The target is YdfG, a bacterial NADP-dependent 3-hydroxy acid dehydrogenase.

Target sequence: MNLKDKIVVITGAGSGMGRAYAKVYAEAGAHLALNDYNASALAETVALYGNPQTISCSFDVADRSAMFAFAEQVLKTFGRVDIVINNAGILGGFKPVWELTPSEFERTLSINLGGVVNGTQAFLPAMLKAQSGQIVNVSSIFGLIGAPNHGDYSASKFAVRGFTEALMTELQETGVTAHLVHPGGIATDICKINGEEQAFSKHYLKTSAEDIAYHVRTKLSKGSAKIVYGKDSLKTWLASNFMPLKWLAKLVWFDIKPVLDPSPYNKVRR

Starting minibinder sequence: MSKSEKAYMEMFLAWLAAADVFEDTGDLKEVAKILKKAWDKLEKSGLLTDELRKDYKAFMDMLEDYDPDFEKYKKYFQ

The predicted pose of the binder on its target:
């Protein structure tokens, strides 16, 4: 694949899937414009996969004015933007709804949804003027189904899906496309309640992140609107489309229950 | 569950088993065997409703979108 001279913007590029996207697009010859909240993690990604033309900026994607300033810098430097990957996100409070605080919920939405909206709105006008570009919004398999301890996370990732699907309809008569990614592999790590599984999960997620990034790059080059890939993603996608919701809720609960901290649930069990 | 609900659940469980085989191995022939076995059982029992046939088509379309190589086996399940 040859993306020589293409400009690829990636949010959350300091680690995980964001760093994996930076790798796979740099390998394809693209120039990178990178964001992350963590300045040192971002610098690591730039050192690994950047070039002298790479732009990087450390800011919270929920900060709308910072995102728009970043977009102005990218467009001033490169004169164009070809792909925007709105990948930045957090896992949220990871607790049942009755234990989530309003600030935890608002924080998760502000980053996982607000960051996607900010990144889309900051770059989309230039793409529309050029009649060219791809907006890539990263949801999750927990944007296809709800899961215990993910009330904030799933709400945010379902909202990313809704936002992106609406945008797809709005772009139909334009040269710009929107794309929705539902990566898998996260459910196993999020469901672990003991630290002993964290080391294995961190290794697995790191390997899975690169496989997902290569798959997404390939699917985007073919114009795919929805990209579902990674551990448990096909099963989750099938269940979300064909299983009645009452049965789905039971399936998800009993699949995930064994790896959750039971104490919040024991307090309310009948 | 009603007979129709049980038939739908049986087909869905076959779809999950096939998805596991595909994710673990990529063996489309084994995927086809699993799906064919479930289909034939329901057909023999007279439980393949128009609704199940419609959803089966939607399922096959999802598999093709997930992995284009699955197209080679699409006609096997029609």
């Amino acid at each position: 694949m040859n993306l020589k001279d293409k400009i690829v913007v990636i949010t959350g590029a300091g680690s995980g899937m964001g760093r994996a996207y930076a790798k796979v697009y740099a390998e394809a010859g693209a120039h990178l414009a990178l964001n992350d909240y963590n300045a040192s993690a971002l610098a690591e990604t730039v050192a690994l996969y950047g070039n002298p033309q790479t732009i990087s900026c450390s800011f919270d994607v929920a900060d709308r004015s910072a995102m728009f300033a970043f977009a102005e810098q990218v467009l001033k430097t490169f004169g164009r933007v070809d792909i925007v990957i709105n990948n930045a996100g957090i896992l949220g409070g990871f607790k049942p709804v009755w234990e989530l605080t309003p600030s935890e919920f608002e924080r998760t939405l502000s980053i996982n949804l607000g960051g996607v909206v900010n990144g889309t709105q900051a770059f989309l006008p230039a793409m529309l003027k050029a009649q060219s570009g791809q907006i890539v919004n990263v949801s999750s398999i927990f944007g296809l189904i709800g899961a215990p301890n993910h009330g904030d996370y799933s709400a945010s990732k379902f909202a990313v899906r809704g936002f992106t699907e609406a945008l797809m309809t709005e772009l139909q008569e334009t040269g710009v496309t929107a794309h929705l990614v539902h990566p898998g592999g996260i459910a196993t790590d999020i469901c672990k309640i003991n630290g002993e599984e964290q080391a294995f999960s961190k290794h697995y997620l790191k390997t899975s992140a690169e496989d997902i990034a290569y798959h997404v790059r390939t699917k985007l080059s073919k114009g795919s609107a929805k990209i579902v890939y990674g551990k448990d993603s096909l099963k989750t996608w099938l269940a979300s489309n064909f299983m009645p919701l009452k049965w789905l809720a039971k399936l998800v609960w009993f699949d995930i229950k064994p790896v959750l901290d039971p104490s919040p649930y024991n307090k309310v069990r009948r | 569950m009603s007979k129709s609900e049980k038939a739908y659940m049986e087909m869905f469980l076959a779809w999950l088993a096939a998805a596991d085989v595909f994710e673990d191995t990529g063996d489309l022939k084994e995927v086809a065997k699993i799906l064919k076995k479930a289909w034939d059982k329901l057909e023999k029992s007279g439980l393949l409703t128009d609704e199940l046939r419609k959803d089966y088509k939607a399922f096959m379309d999802m598999l093709e979108d997930y992995d284009p190589d699955f197209e080679k086996y699409k006609k096997y399940f029609q």

All structures and effects on binding described here were computed, not measured.

The first candidate had leucine in place of Phe12, in binder helix 1, and isoleucine in place of Tyr66, in helix 3. The pair was predicted to be very helpful. The starting design had no reliable pose, whereas Leu12 now lay against the target's Phe242, Met243 and Trp247, and Ile66 against its Tyr229. Smaller aliphatic side chains may have fitted these surfaces better. This candidate became the reference.

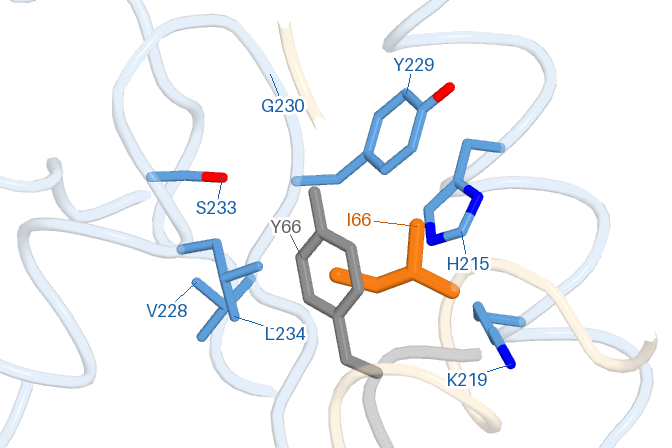
Isoleucine in place of Tyr66 near the target's Val228 and Tyr229, with the old side chain gray, the new one orange and target residues blue. Only one of the repeated predictions is pictured each time, with dashes for its possible hydrogen bonds; a bond that most other predictions lack is treated as absent in the text.

Glutamate in place of Asp55 and asparagine in place of Asp65, both in helix 3, were predicted to be very harmful. Asp55 had touched the target's Phe242, while Asp65 had made a salt bridge and a backbone hydrogen bond to its Lys219. Losing that charge may have mattered, but no dependable pose remained to show it.

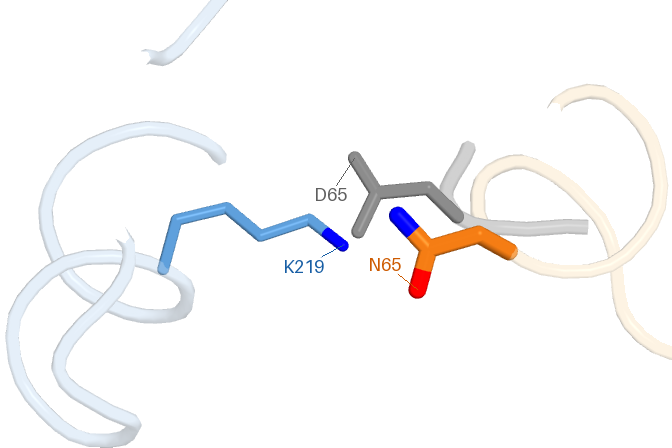
Asparagine in place of Asp65, with the target's Lys219.

With lysine in place of Leu16 and tryptophan in place of Ala58, the predicted effect was severely harmful. Leu16 had rested on the target's Lys235 and Leu238, and Ala58 had grazed its Trp237 and Phe242. The complex became uncertain, perhaps through charge repulsion at position 16 or crowding at 58.

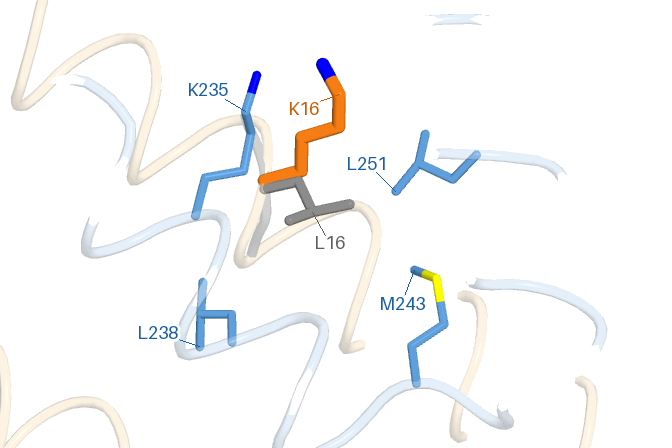
Lysine in place of Leu16, overlaid on the reference pose near the target's Lys235 and Leu238.

Phenylalanine in place of both Trp15 and Leu16, in helix 1, was predicted to be helpful. Phe15 kept the target's Leu238 but let go of Phe242. Phe16 retained Lys235 and Leu238 and also reached Ala239 and Met243, so its ring plausibly covered this largely nonpolar patch more fully. Both mutations entered the reference.

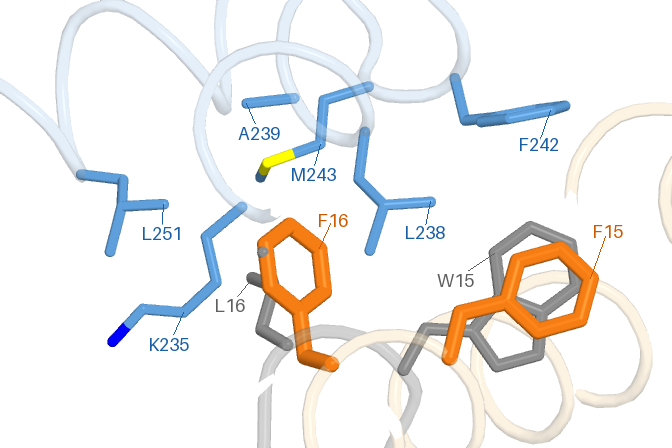
Phenylalanine in place of Trp15 and Leu16, with the target's Lys235, Leu238, Ala239 and Met243.

Isoleucine in place of Leu63, with asparagine in place of Asp65, was predicted to do great harm. Leu63 had only brushed the target's Leu234, whereas Asp65 had paired with its Lys219. Asn65 had now appeared twice without a credible pose, making it the likelier culprit, though it was never tested alone.

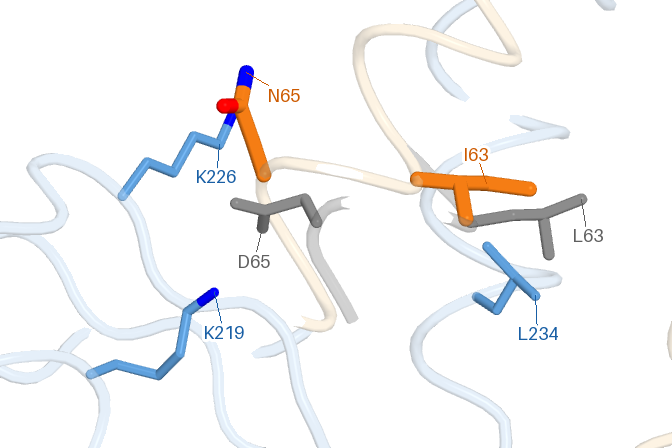
Isoleucine in place of Leu63 and asparagine in place of Asp65, overlaid on the reference pose with the target's Lys219 and Leu234.

The next candidate combined valine in place of Phe16, tryptophan in place of Asp20 and tryptophan in place of Ile66. It was predicted to be very harmful, and could not be placed reliably. Valine probably covered less of Phe16's patch, Trp20 could not reproduce Asp20's salt bridge to the target's Lys235, and Trp66 may have been too bulky beside its Tyr229.

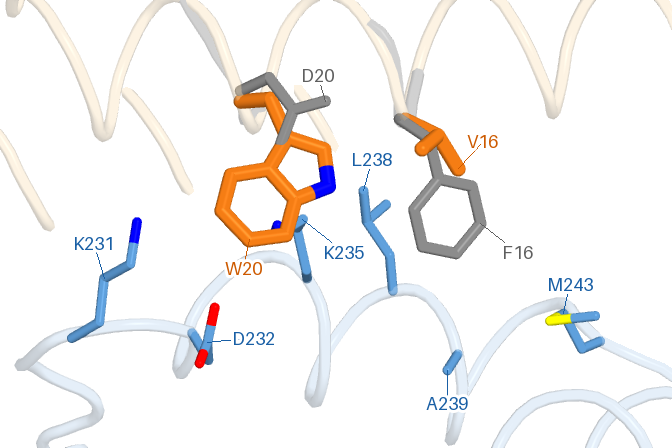
Valine in place of Phe16 and tryptophan in place of Asp20, overlaid on the reference pose with the target's Lys235, Leu238 and Met243.

Phenylalanine in place of Leu12, tyrosine in place of Phe16 and valine in place of Phe22 made a strongly harmful set in the prediction. Phe12 had also been present in the start, which likewise lacked a firm pose. Tyr16 may have pushed a hydroxyl into nonpolar surroundings, and Val22 may have fallen short of the target's Leu234, where Phe22 had rested.

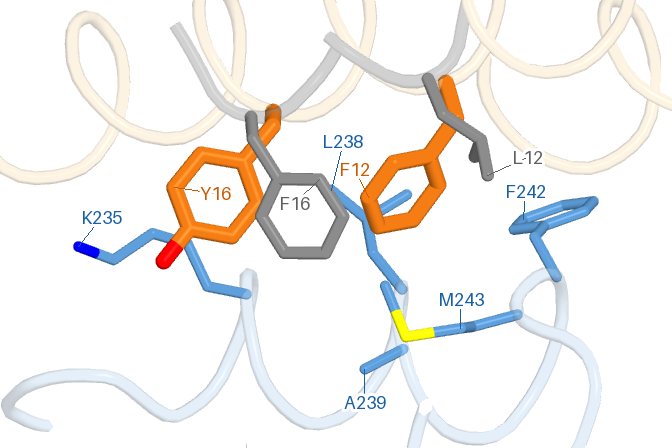
Tyrosine in place of Phe16 and phenylalanine in place of Leu12, with the target's Leu238, Phe242 and Met243.

Valine in place of Met9, asparagine in place of Asp55 and aspartate in place of Pro68 were together predicted to be helpful. Positions 9 and 55 stayed on the target's Trp247 and Phe242, respectively. In helix 4, Pro68 had had no lasting contact, but Asp68 formed salt bridges to the target's Lys219 and Lys222. These may have outweighed the loss of Asp65's salt bridge, and the binder's Phe15 also reached Phe242. This became the reference.

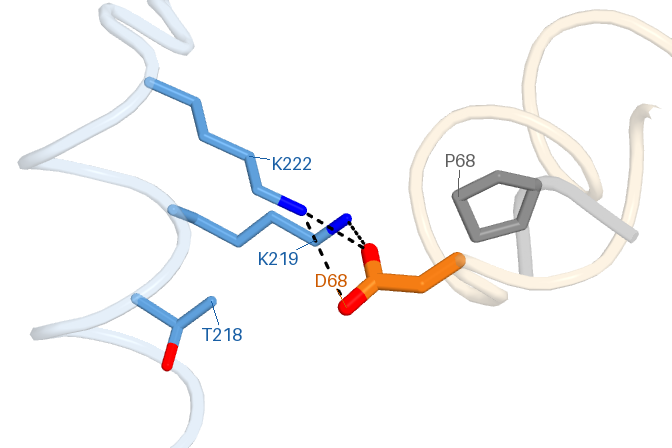
Aspartate in place of Pro68, with the target's Lys219 and Lys222.

Histidine in place of Met62 and alanine in place of Glu71 were predicted to be harmless, bringing no clear gain. His62 lay on the target's Val228 and Trp237 as methionine had, and position 71 stayed clear of the target. The reference was unchanged.

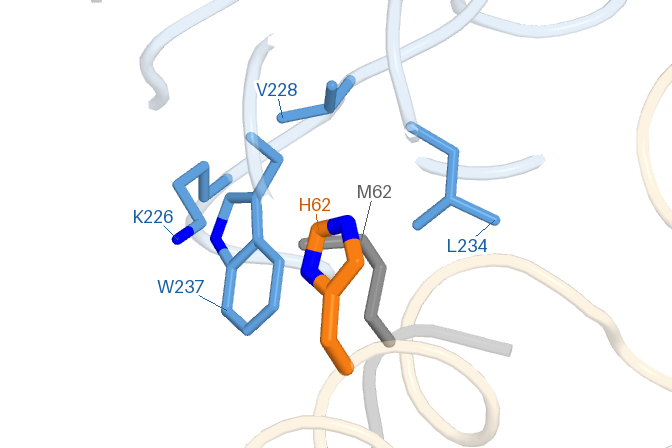
Histidine in place of Met62, with the target's Val228 and Trp237.

For aspartate in place of Glu23 and asparagine in place of Phe59, the prediction was very harmful, with no trustworthy pose. Glu23 had hydrogen-bonded to the target's backbone at Asp232 and Leu234, despite the like charge of Asp232, and a shorter acid might not reach. Phe59 had covered the target's Leu234, Leu238 and Phe242, a surface ill suited to a small amide.

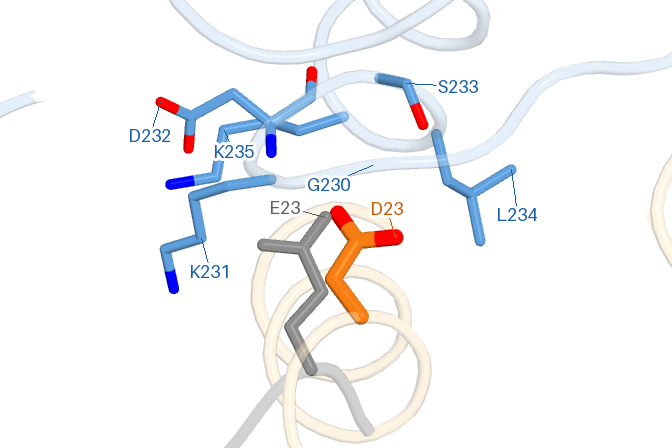
Aspartate in place of Glu23, with the target's Asp232 and Leu234.

Alanine in place of Phe59, leucine in place of Glu64 and serine in place of Asp65, all in helix 3, were predicted to be highly harmful. Ala59 kept the target's Phe242 but lost Leu234 and Leu238, probably leaving a gap. Ser65 merely skimmed the target's Lys219, without the former backbone hydrogen bond. Position 64 made no stable contact in either form.

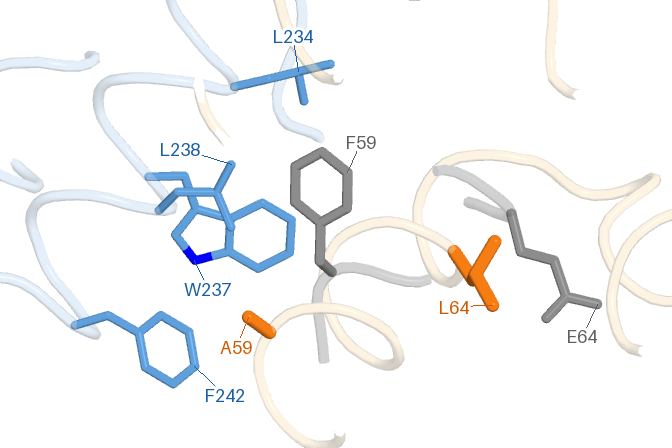
Alanine in place of Phe59 and leucine in place of Glu64, with the target's Leu234, Leu238 and Phe242.

Threonine in place of Val31, phenylalanine in place of Tyr56 and histidine in place of Met62 were predicted to be helpful. Neither position 31, in helix 2, nor 56 engaged the target, and His62 kept methionine's partners. The binder's Leu63 settled onto the target's Leu234, but other contacts went, including Asp68's salt bridge to Lys219. The contacts did not explain the gain. All three mutations joined the reference.

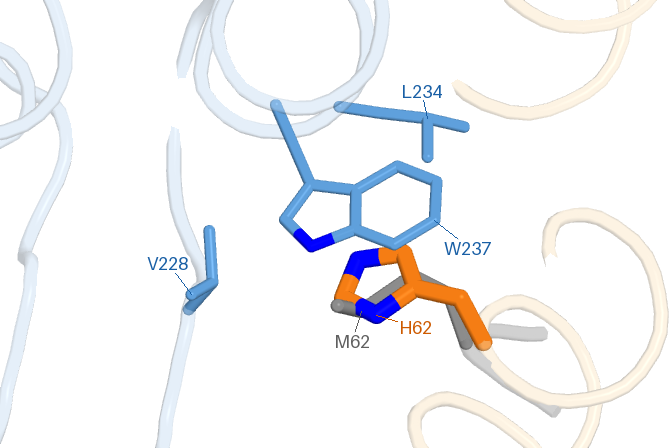
Histidine in place of Met62, with the target's Val228, Leu234 and Trp237.

Methionine in place of Ala19 and isoleucine in place of Phe59 were expected to be very harmful. Met19 added the target's Leu238 to alanine's contact with Leu234, but Ile59 left both leucines for Phe242. The binder's Phe15 also lost its hold on the target. Being hydrophobic was perhaps not enough at 59, or Met19 may have crowded its neighbors.

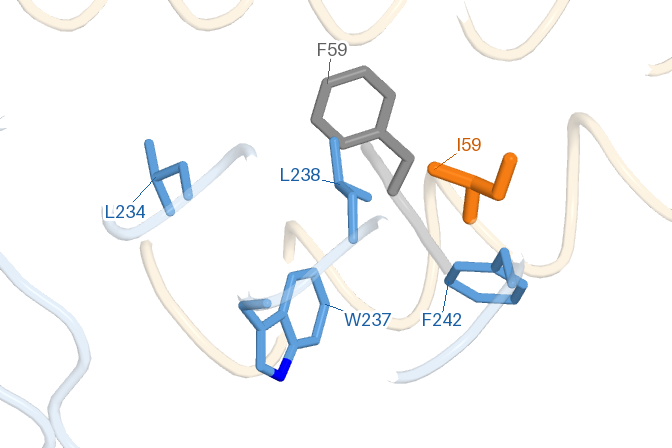
Isoleucine in place of Phe59, with the target's Leu234, Leu238 and Phe242.

Valine in place of Phe16, paired with arginine in place of Ala19, was predicted to be severely harmful and gave no convincing pose. Valine again removed the broad ring at 16. Ala19 had sat against the target's Leu234, where a long, charged side chain was probably hard to accommodate.

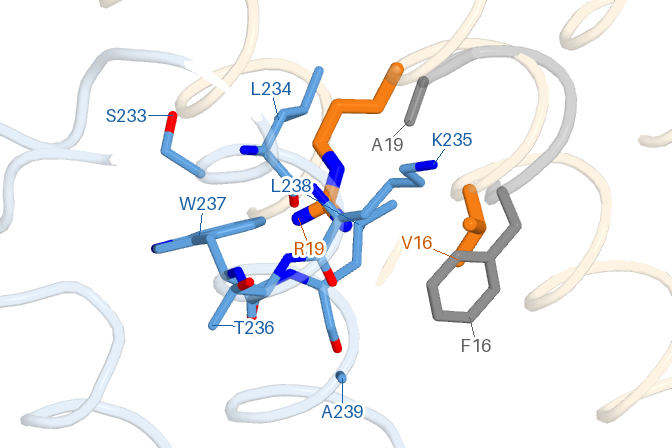
Valine in place of Phe16 and arginine in place of Ala19, overlaid on the reference pose with the target's Leu234, Lys235 and Leu238.

Glutamate in place of Asp24 and alanine in place of Glu71 were harmless in the prediction, scarcely changing it. Neither position held a persistent target contact before or after, and the reference stood.

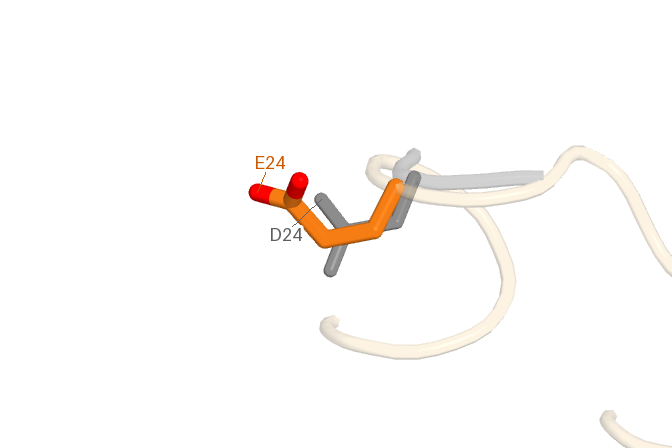
Glutamate in place of Asp24, with no target residue close enough to draw.

Isoleucine in place of Ala58, glutamine in place of His62 and glutamine in place of Ile66 were predicted to be harmless overall. Ile58 packed more fully than alanine on the target's Trp237 and Phe242, while Gln62 kept Trp237 but lost Val228. Gln66 stayed on the target's Tyr229, reached Leu234, and hydrogen-bonded to Ser233 and the Val228 backbone. Gains and losses may have cancelled, and the mutations were not carried forward.

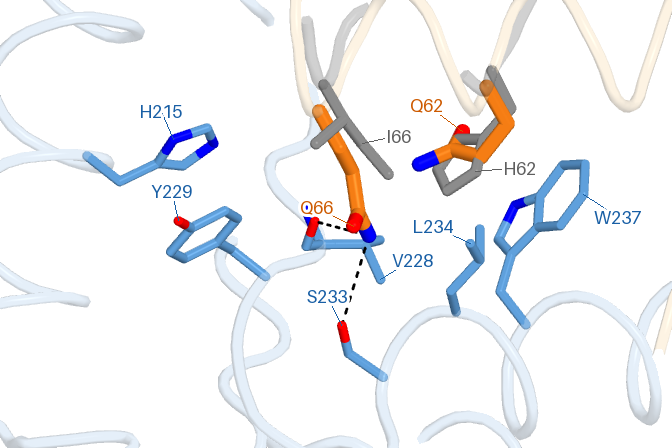
Glutamine in place of His62 and Ile66, with the target's Val228, Tyr229, Ser233 and Trp237.

Tyrosine in place of both Phe15 and Phe59, with alanine in place of Asp65, was predicted to be very harmful. Tyr15 kept the target's Leu238 and Phe242, but Tyr59 traded Leu234 for Phe242. Ala65 lost both the salt bridge and the backbone hydrogen bond to the target's Lys219. That loss, or the cost of burying hydroxyls, could account for the result.

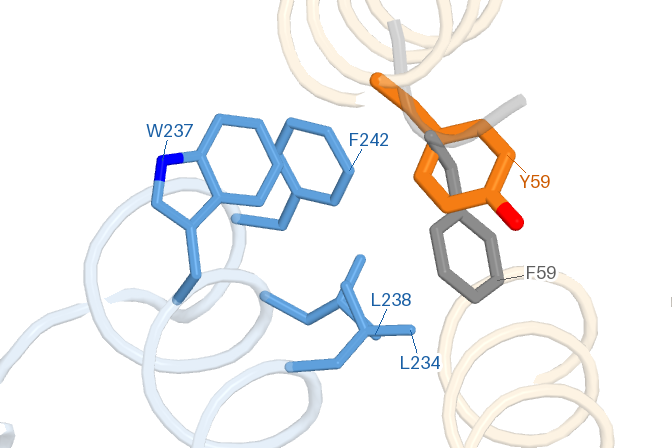
Tyrosine in place of Phe59, with the target's Leu234, Leu238 and Phe242.

The best design overall was the reference formed when Thr31, Phe56 and His62 came in. It had a confidently modelled interface and was predicted to bind far better than the start.

Final sequence: MSKSEKAYVEMLLAFFAAADVFEDTGDLKETAKILKKAWDKLEKSGLLTDELRKNFKAFMDHLEDIDDDFEKYKKYFQ

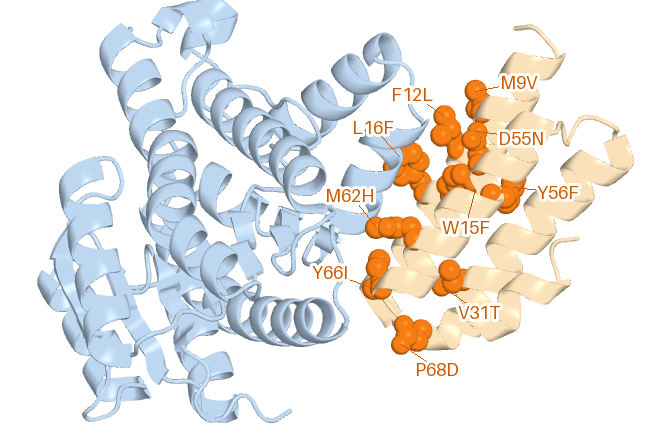
The final complex, with the target pale blue, the binder pale orange and side chains that differ from the start as orange spheres.

The predictions favored nonpolar coverage of the target's helical surface from Leu234 to Trp247, chiefly by binder helices 1 and 3. That meant leucine at 12 against Phe242 and Trp247, phenylalanine at 15, 16 and 59 around Leu238, and a small Ala19 with Phe22 against Leu234. Position 62 accepted methionine, histidine or glutamine beside Trp237, and 66 accepted isoleucine or glutamine beside Tyr229. At the edges, the predictions favored aspartates at 20, 65 and 68 facing the target's Lys235, Lys219 and Lys222, with Glu23 reaching its backbone.

They disfavored large aromatics at 12 and 66, long side chains at 19, lysine, valine or tyrosine at 16, and every replacement tried for Phe59 or Asp65. Because mutations always came in groups, these preferences remain inferences about individual positions.